The target is a glyoxalase from Actinomycetes, possibly one domain of a larger protein. Its site here is a face of β-strands, rich in aromatic side chains and bordered by loops.

Target sequence: MASPARGKVTWFELASSDVARAAEFYGELFGWEFNGDVDIYLAASPVEGGIAGGIIPATPDVGSYATFGVEVDDVDDTYARALDKGATSVVAPTDNPGGVRSAYLRDADGSLFAIYRFGASSS

The binder is a nanobody, starting as: QLQLVESGGGLVQAGGSLRLSCTASGSSYDMGWFRQGPGKEREFVAVIRYSDGDTYYVDSVKGRFTISRDNAKNTLYLQMNSLKSEDTAVYYCAAGGSPLTGKWAYWGKGTRVTVSS

The predicted pose of the binder on its target:
């Protein structure tokens, strides 16, 4: 039933210093509806043919950004290989609520990206 | 805005089957099922991605549970087969989940499933 995802971009993520204002901006510009808690996370309702995404509050350490999430087979392996290729860590591989493991990195030129996998089971 | 209403819970003997439904009002999202057993934290069960219909399951339910969605009825399903006593929990429907942070924007109130030995 489910097909494995390999290198598929499946998520966009905005980090904003003013989440409510960002939601209003993108809502007016693109018709996106946002739902959730402005202090924690707003989900963007998907548009047909698009991918899902959301807005989180920016932190002082990372600041505002627009980035994407790539579904991978193994987050720890991909993370290690990215570092070998000159990436730097932003958030090391972490088990999050909801059965997902994720990491954030910058490539050698400083561009932010994230990797994740649902259903991760260590062993 | 979005309201999620689960139904279909009940008492079932081990080895049996049950189908849960979750009716969503409003926009479609990535959607999933979670469960909380007695004295345990809420845990992920399954997710279905809106954009392509891809599905993912926690290892303990793979091969037994199937998540699906009927876009015309705006309804999410969880077919649960070969039920075990360990599946006893309150099952929650959720919508608007981030695969990067694990946060979910909306939650239903839950439906109870009890699996007797």
């Amino acid at each position: 039933m489910a097909s494995p995802a390999r290198g598929k971009v499946t998520w966009f993520e905005l980090a904003s210093s003013d989440v409510a204002r960002a939601a209003e901006f993108y809502g007016e510009l693109f018709g996106w509806e946002f739902n959730g808690d402005v202090d924690i996370y707003l989900a963007a309702s998907p548009v047909e043919g698009g991918i899902a995404g959301g807005i989180i509050p920016a932190t002082p350490d990372v600041g505002s950004y627009a980035t994407f999430g790539v579904e991978v087979d193994d987050v720890d392996d991909t993370y290690a290989r990215a570092l070998d290729k000159g990436a730097t860590s932003v958030v090391a591989p972490t088990d999050n609520p909801g059965g997902v493991r994720s990491a954030y990195l910058r490539d050698a030129d400083g561009s932010l990206f994230a990797i994740y996998r649902f259903g991760a089971s260590s062993s | 805005q979005l309201q999620l209403v689960e139904s279909g819970g009940g008492l079932v003997q081990a080895g049996g089957s049950l189908r849960l439904s979750c009716t969503a009002s409003g926009s479609s999202y990535d959607m999933g099922w979670f469960r909380q057993g007695p004295g345990k934290e809420r845990e992920f069960v399954a997710v279905i991605r809106y954009s392509d219909g891809d599905t993912y399951y926690v290892d303990s339910v793979k091969g037994r549970f199937t998540i699906s969605r009927d876009n015309a009825k705006n309804t999410l399903y969880l077919q649960m087969n070969s039920l075990k006593s360990e599946d006893t929990a309150v099952y929650y429907c959720a919508a608007g989940g981030s695969p990067l942070t694990g946060k979910w924007a909306y939650w239903g109130k839950g439906t109870r499933v009890t699996v007797s030995s």

Nothing is measured in the lab; both the structures and the effects of mutations are computed. Numbering is sequential along each chain, not an antibody scheme. Mutations are always in the binder, and the partners they touch are in the target.

The first mutant is p.Thr55Tyr + p.Gly97Tyr + p.Ala105Ser. Thr55 has no steady contact, Gly97 grazes target Trp11 and Tyr41, and Ala105 lies near target Asn35. Under these mutations, predicted affinity falls sharply. Tyr55 reaches the target's C-terminus, Tyr97 meets its Val100 and Phe118, and Ser105 hydrogen-bonds to its Asn35 backbone. Despite those gains, replacing glycine may strain the binder's loop.

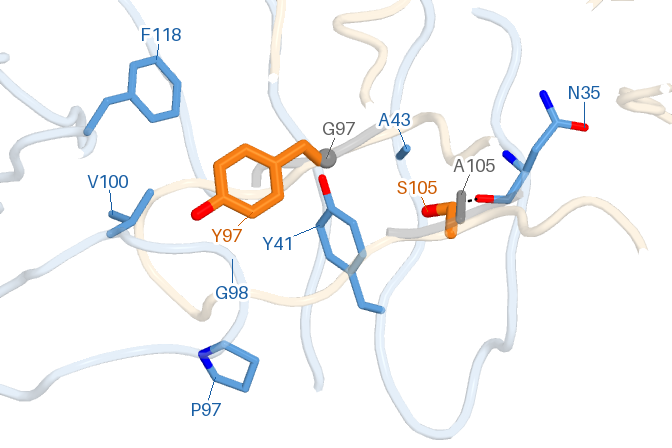
p.Gly97Tyr + p.Ala105Ser near target Asn35, Val100 and Phe118, with old side chains gray, new ones orange and target residues blue. Here and below, any dashes link polar atoms that lie close in one sampled model; the discussion ignores those that don't recur across predictions.

In p.Pro99Leu, the proline being replaced rests against target Trp11, Tyr116 and Phe118. Carrying leucine, the nanobody is predicted to bind more weakly than the start, which remains the running best. Leucine touches the same rings, so proline's rigidity is probably what is missed.

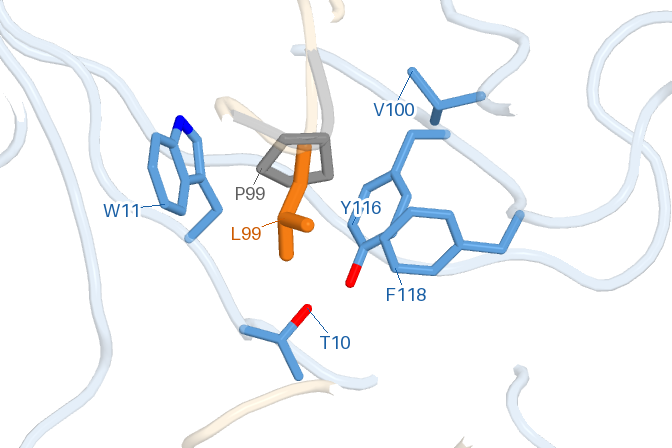
p.Pro99Leu beside target Trp11, Tyr116 and Phe118.

Next is p.Tyr50Trp + p.Ser51Val + p.Trp104Tyr. Tyr50 leans on target Pro46, Ser51 skims Gly50 and Ile51, and Trp104 brushes Tyr41. The predicted direction for binding is upward, and this becomes the running best. Trp50 keeps target Pro46, the binder's Tyr104 stays peripheral, and Val51 settles against target Thr10. That small nonpolar contact is a plausible contributor, though this mutant cannot separate the three.

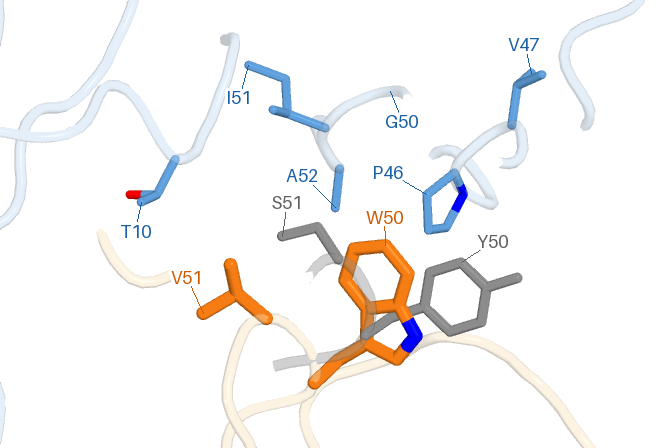
p.Tyr50Trp + p.Ser51Val near target Thr10 and Pro46.

In p.Tyr56His + p.Gly102Asn + p.Tyr104Phe, Tyr56 starts out hydrogen-bonded to target Glu71 and lying against Phe118, while the other two only brush the target around Gly98. Following these mutations, binding is predicted to be far weaker. No reliable pose emerges, so there are no contacts to explain why.

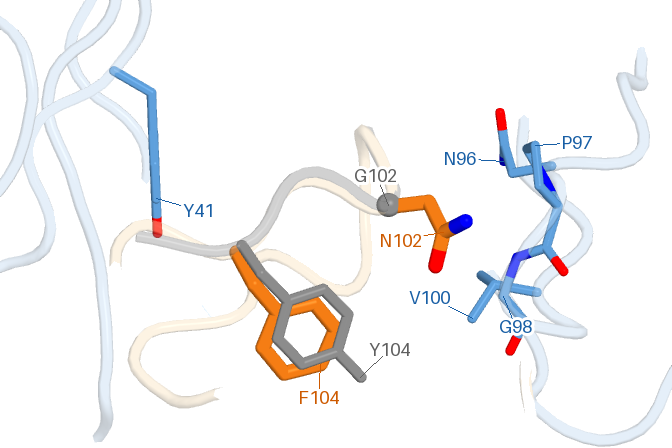
p.Gly102Asn + p.Tyr104Phe with target Tyr41, Asn96 and Gly98.

The mutation p.Ser28Thr adds a methyl to a serine touching target Pro46. With it, the binder is expected to bind about as tightly, and the running best keeps serine. The binder's Tyr29 trades side-chain hydrogen bonds for ones to the target's backbone. Its Tyr56 loses the bond to target Glu71, suggesting that this bond is dispensable.

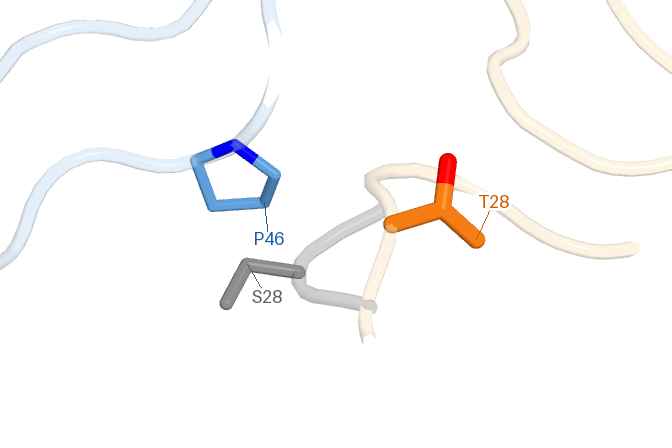
p.Ser28Thr beside target Pro46.

Before p.Ser28Glu + p.Tyr29Leu + p.Ala105Met, Ser28 touches target Pro46, Tyr29 hydrogen-bonds to Asn35 and Ser45, and Ala105 makes only glancing contacts. Under this combination, modelled affinity drops steeply. Glu28 and Leu29 hardly reach the target, Met105 presses on its Gly36 and Tyr41, and the binder's Arg49 loses target Tyr116. The bulkier methionine may shift the whole nanobody.

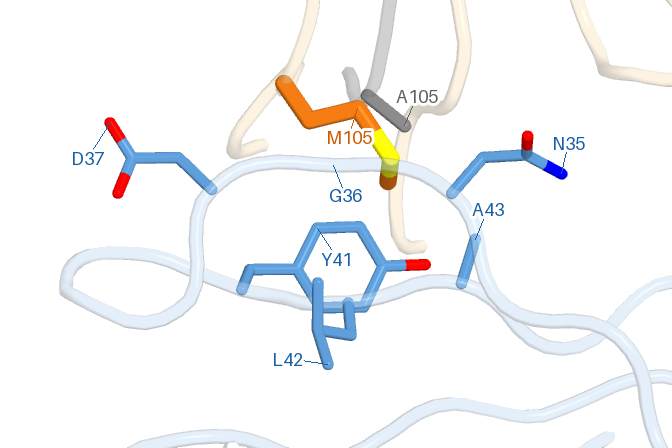
p.Ala105Met near target Asn35, Gly36 and Tyr41.

The mutant p.Tyr56Phe + p.Pro99Asp + p.Gly102Ser alters a partner of target Glu71, the proline on the aromatic patch, and a glycine skirting target Asn96. Carrying these, the binder is predicted to be much weaker than the running best. Phe56 and Ser102 gain loop contacts, while Asp99 hydrogen-bonds to target Tyr116 but leaves Phe118. Burying a carboxylate among aromatic rings is likely costly.

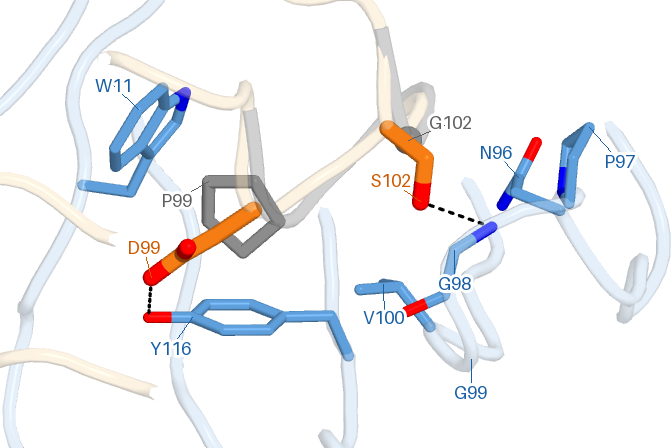
p.Pro99Asp + p.Gly102Ser near target Trp11, Asn96 and Tyr116.

In p.Ser28Asn + p.Asp54Ser + p.Tyr104Trp, only Ser28 begins with a firm contact, to target Pro46. Predicted binding moves downward. Asn28 keeps that contact, Ser54 has no steady partner and Trp104 remains marginal. The binder's Arg49 loses its packing against target Tyr116, but the mutated positions themselves offer little explanation.

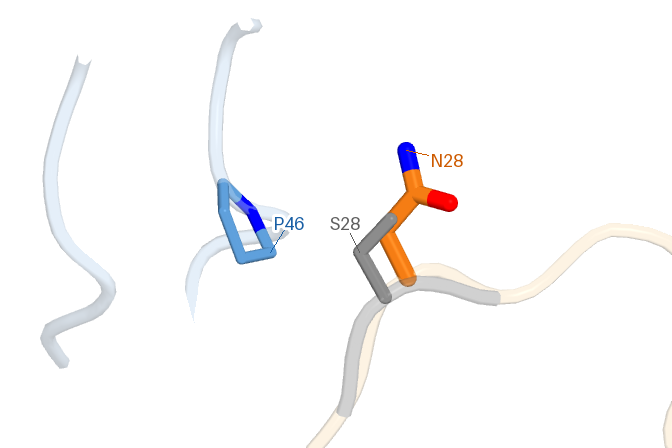
p.Ser28Asn beside target Pro46.

Then comes p.Arg49Glu + p.Tyr56Met + p.Tyr106His. Arg49 forms a salt bridge with target Glu71 and a hydrogen bond with Tyr116, Tyr56 lies on Phe118, and Tyr106 bonds to Asn35. Following the change, the binder is expected to hold far less tightly. Glu49 now faces the like charge of target Glu71, Met56 leaves Phe118, and His106 merely touches Asn35. Repulsion in place of an ion pair is a likely part of the loss.

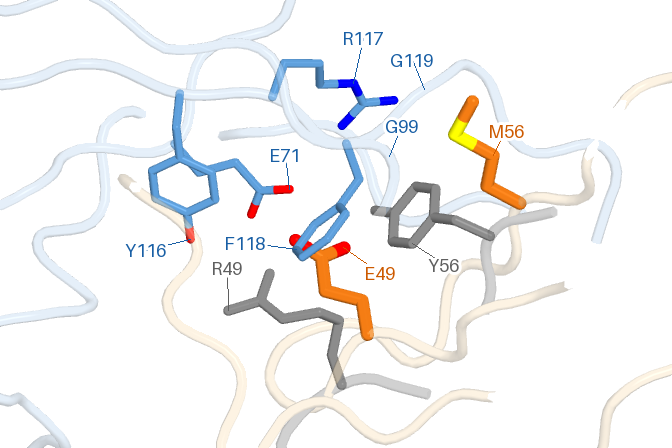
p.Arg49Glu + p.Tyr56Met near target Glu71, Tyr116 and Phe118.

The mutant p.Arg49Met + p.Ser98Asp + p.Leu100Gly changes that arginine again, along with Ser98, on target Trp11 and Tyr41, and Leu100, which fills a pocket of target Trp11, Glu13, Tyr104, Ala114 and Tyr116. With these, the binder is expected to bind much less tightly. Met49 cannot form the salt bridge, Asp98 approaches target Glu13, and Gly100 keeps only backbone hydrogen bonds to Asn96 and Ser102. Each could plausibly hurt.

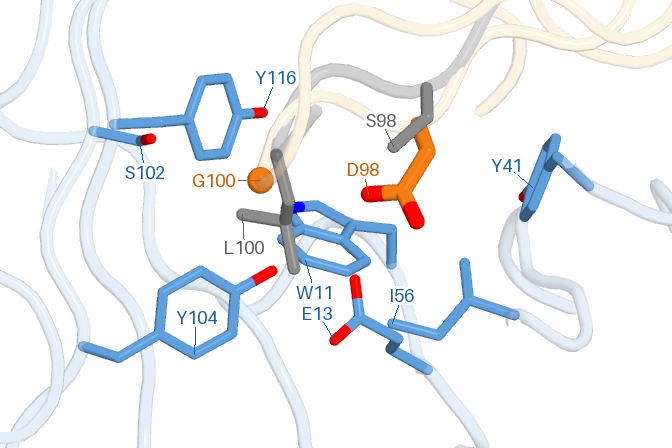
p.Ser98Asp + p.Leu100Gly near target Trp11, Glu13 and Tyr104.

In p.Ser28Ile + p.Asp54Ser + p.Tyr104Trp, the serine on target Pro46 changes alongside the same two peripheral residues as before. Under these mutations, computed affinity goes down. Ile28 finds no steady contact. Since the Asn28 version keeps its contact and also falls, the shared mutations at 54 and 104 may be responsible.

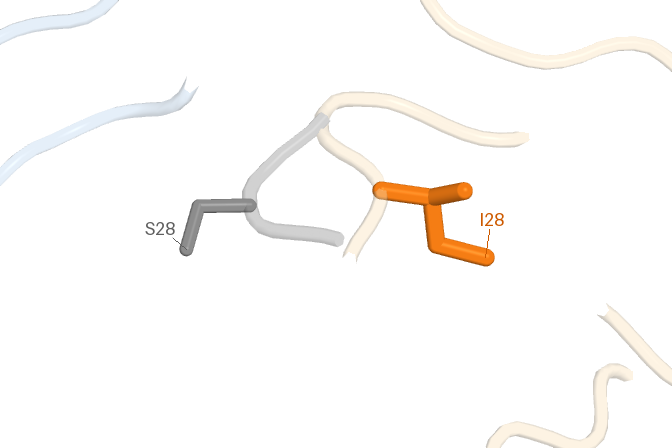
p.Ser28Ile, with the old binder overlaid on the new pose and no target residue near enough to draw.

Next, p.Leu100Gln + p.Gly102Val + p.Tyr106Asn changes the pocket leucine, the glycine near target Pro97 and the tyrosine on target Asn35. Carrying them, the nanobody is predicted to be a far weaker binder. Gln100 hydrogen-bonds to target Tyr104 but gives up the rest of the pocket and the backbone bonds. Val102 meets target Pro97, and Asn106 scarcely reaches Asn35. A polar amide probably suits this largely hydrophobic pocket poorly.

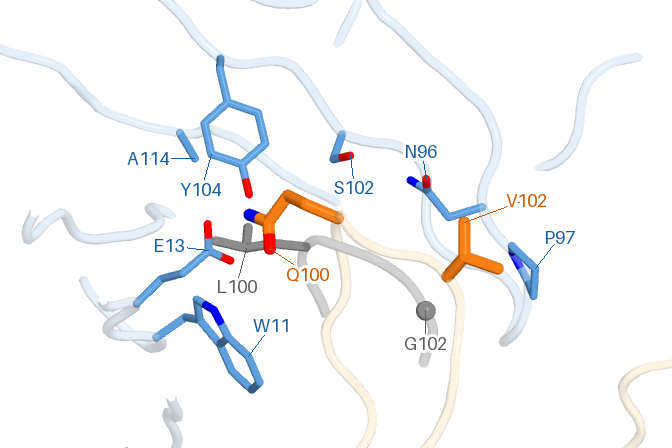
p.Leu100Gln + p.Gly102Val near target Trp11, Pro97 and Tyr104.

Going into p.Ser28Thr + p.Tyr56Gln + p.Lys103Arg, Ser28 touches target Pro46, Tyr56 engages Glu71 and Phe118, and Lys103 lies along Ile40 and Tyr41. The predicted trend in binding is steeply downward. Arg103 keeps lysine's partners and Gln56 retains only target Phe118, while the binder's Arg49 leaves target Tyr116. Thr28 alone is neutral, so suspicion falls on the missing ring at 56 or the larger group at 103.

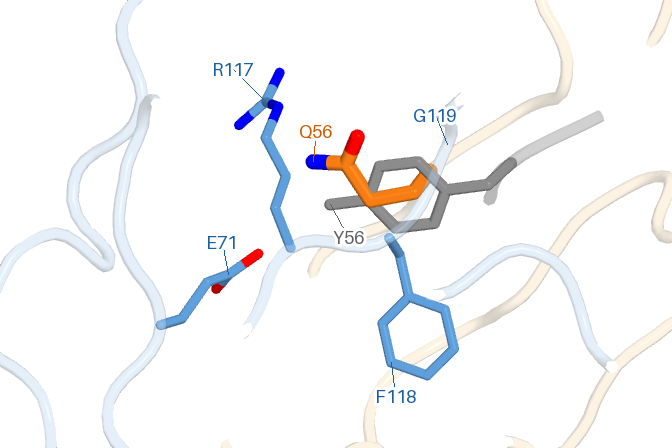
p.Tyr56Gln near target Glu71 and Phe118.

The mutation p.Tyr106Ile replaces a ring that both touches and hydrogen-bonds to target Asn35. Following it, the binder is predicted to bind more tightly, giving a new running best. Ile106 keeps the contact without the bond, and the binder's Tyr29 gains contacts with target Ala43 and Ala44. A smaller nonpolar side chain may let this edge seat better.

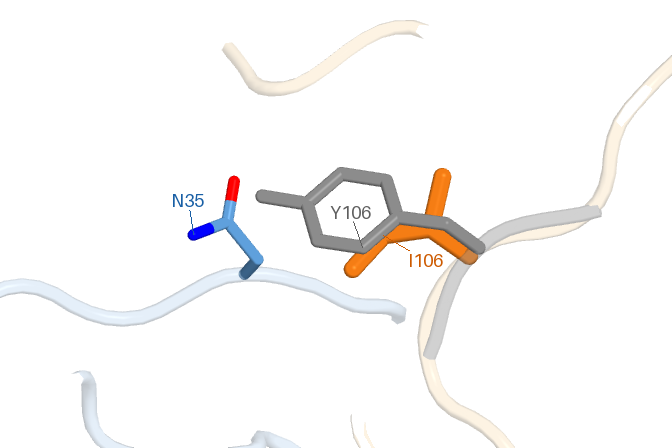
p.Tyr106Ile beside target Asn35.

On that background comes p.Ser28Thr + p.Tyr29Asn + p.Trp50Tyr. Ser28 grazes target Pro46, Trp50 rests on it, and Tyr29 spans Ala43 to Pro46 while hydrogen-bonding to Asn35 and Ser45. With these mutations, the binder is expected to bind more tightly, and all three carry forward. Asn29 touches only target Ala52, Tyr50 keeps Pro46, and the binder's Gln1 bonds to the backbone of target Gly36. Shedding bulk may improve the overall fit despite the lost contacts.

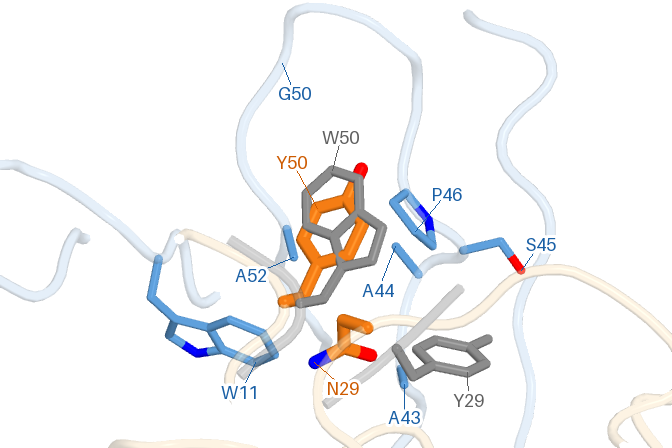
p.Tyr29Asn + p.Trp50Tyr near target Ser45, Pro46 and Ala52.

The mutation p.Val51Ser restores the original residue where valine sits against target Thr10. Under it, predicted affinity falls a long way. Ser51 hardly touches that threonine, and the binder's Asp52 pairs with target Lys8, which also comes close to the binder's positive Arg49. This single change shows that valine matters here, probably through its nonpolar fit.

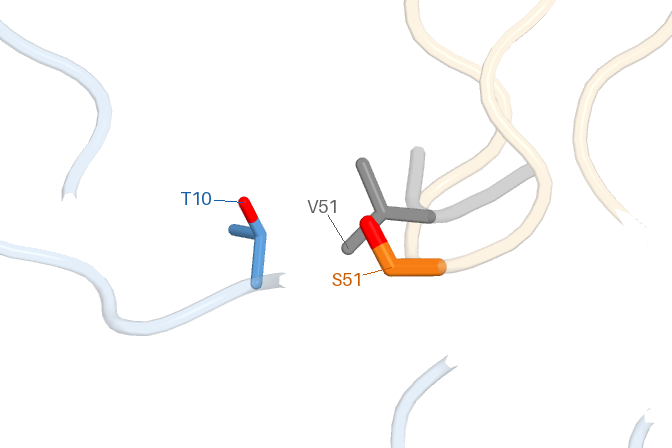
p.Val51Ser beside target Thr10.

In p.Thr28Ser + p.Asn29Tyr + p.Ser98Asp, Thr28 starts near target Pro46, Asn29 on Ala52, and Ser98 on Trp11 and Tyr41. Carrying these, the binder is modelled as much weaker than the running best. Tyr29 recovers its broad contacts, and Asp98 hydrogen-bonds to target Trp11 but again lies near Glu13. Repulsion fits both Asp98 mutants, although neither isolates it.

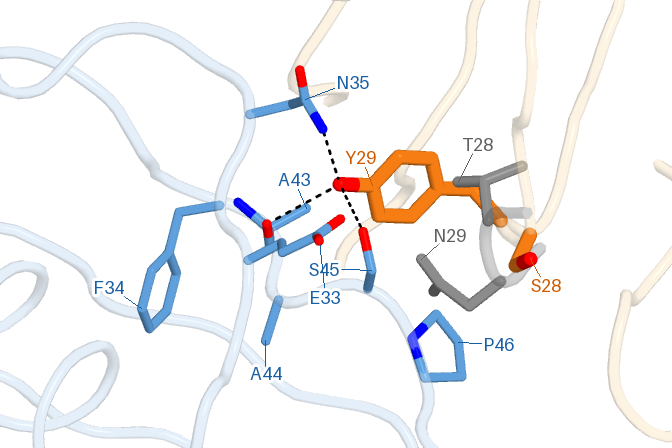
p.Thr28Ser + p.Asn29Tyr near target Asn35, Ser45 and Pro46.

For p.Asp54Asn + p.Gly102Trp + p.Ile106Thr, Asp54 has no steady partner, Gly102 skims the target around Asn96, and Ile106 rests on target Asn35. Computed binding heads sharply downward. Trp102 hydrogen-bonds to target Asn96, while the binder's Leu100 loses its backbone bond to that residue, and Thr106 draws back from target Asn35. The indole may be displacing the loop that carries the leucine.

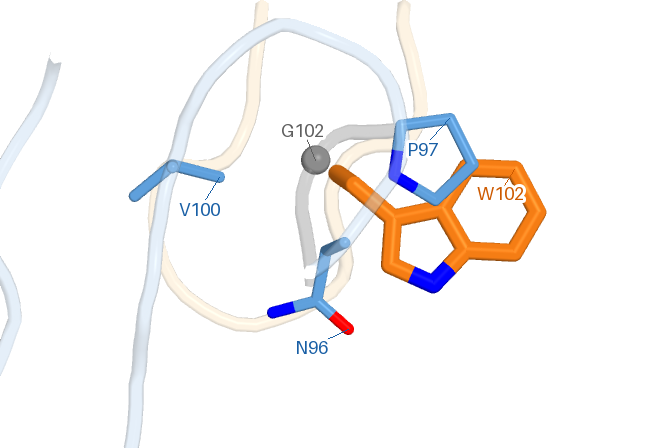
p.Gly102Trp near target Asn96, Pro97 and Val100.

In p.Gly97Ala + p.Pro99Leu + p.Lys103Tyr, Gly97 begins near target Trp11, Pro99 on the aromatic patch, and Lys103 on target Ile40 and Tyr41. Following these mutations, binding is predicted to be far looser. Ala97 and Tyr103 keep their predecessors' neighbours, but Leu99 loses target Phe118, and the binder's Phe34 and Phe44 lose target Gly98 and Gly99 respectively. An altered loop shape may be tilting the binder.

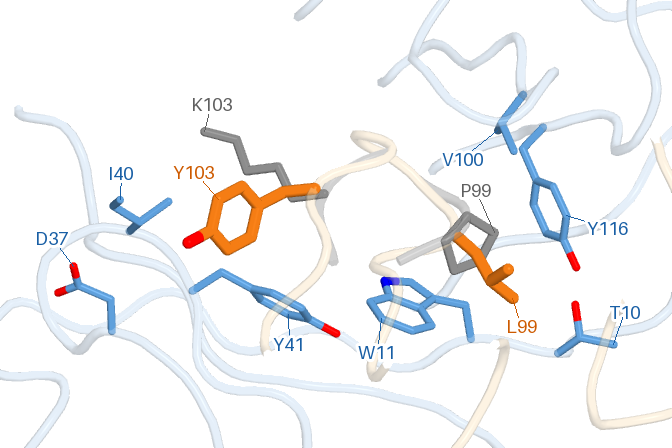
p.Pro99Leu + p.Lys103Tyr near target Trp11, Ile40, Tyr41 and Tyr116.

The best design overall is p.Ser28Thr + p.Tyr29Asn + p.Ser51Val + p.Trp104Tyr + p.Tyr106Ile, with position 50 back at tyrosine. It is predicted to bind far better than the start, with a confidently modelled interface.

Final sequence: QLQLVESGGGLVQAGGSLRLSCTASGSTNDMGWFRQGPGKEREFVAVIRYVDGDTYYVDSVKGRFTISRDNAKNTLYLQMNSLKSEDTAVYYCAAGGSPLTGKYAIWGKGTRVTVSS

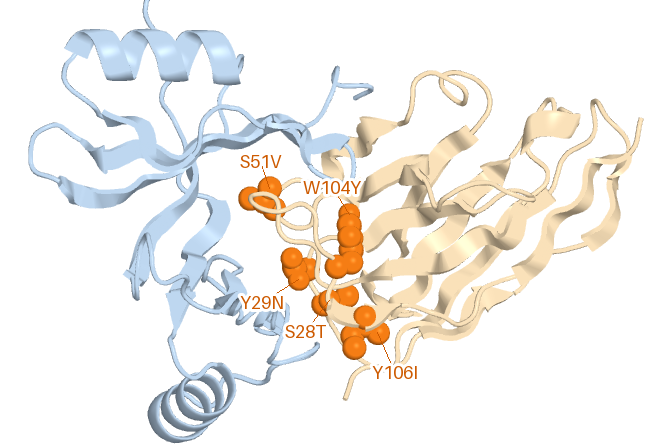
The final complex, with the target pale blue, the binder pale orange and side chains that differ from the start as orange spheres.

The predictions favor a binder that lays a rigid Pro99 on target Trp11, Tyr116 and Phe118 and puts a hydrophobic Leu100 in the adjoining pocket, its backbone bonded to target Asn96 and Ser102. Alongside, they favor a positive Arg49 facing target Glu71, an aromatic Tyr56 on target Phe118, and a compact, nonpolar Val51 on target Thr10. At the rim, isoleucine is preferred to tyrosine at binder position 106, and the smaller Asn29 does well, though only tested in combination. Single mutations support the choices at 51, 99 and 106; the others are inferred from grouped changes.

The predictions argue against acidic side chains at binder positions 49, 98 and 99, an empty or polar position 100, and replacing the binder's Gly97, Gly102 or Lys103, again mostly on grouped evidence. Extra hydrogen bonds at the edge do not appear to repay a disturbed fit on the target's aromatic face.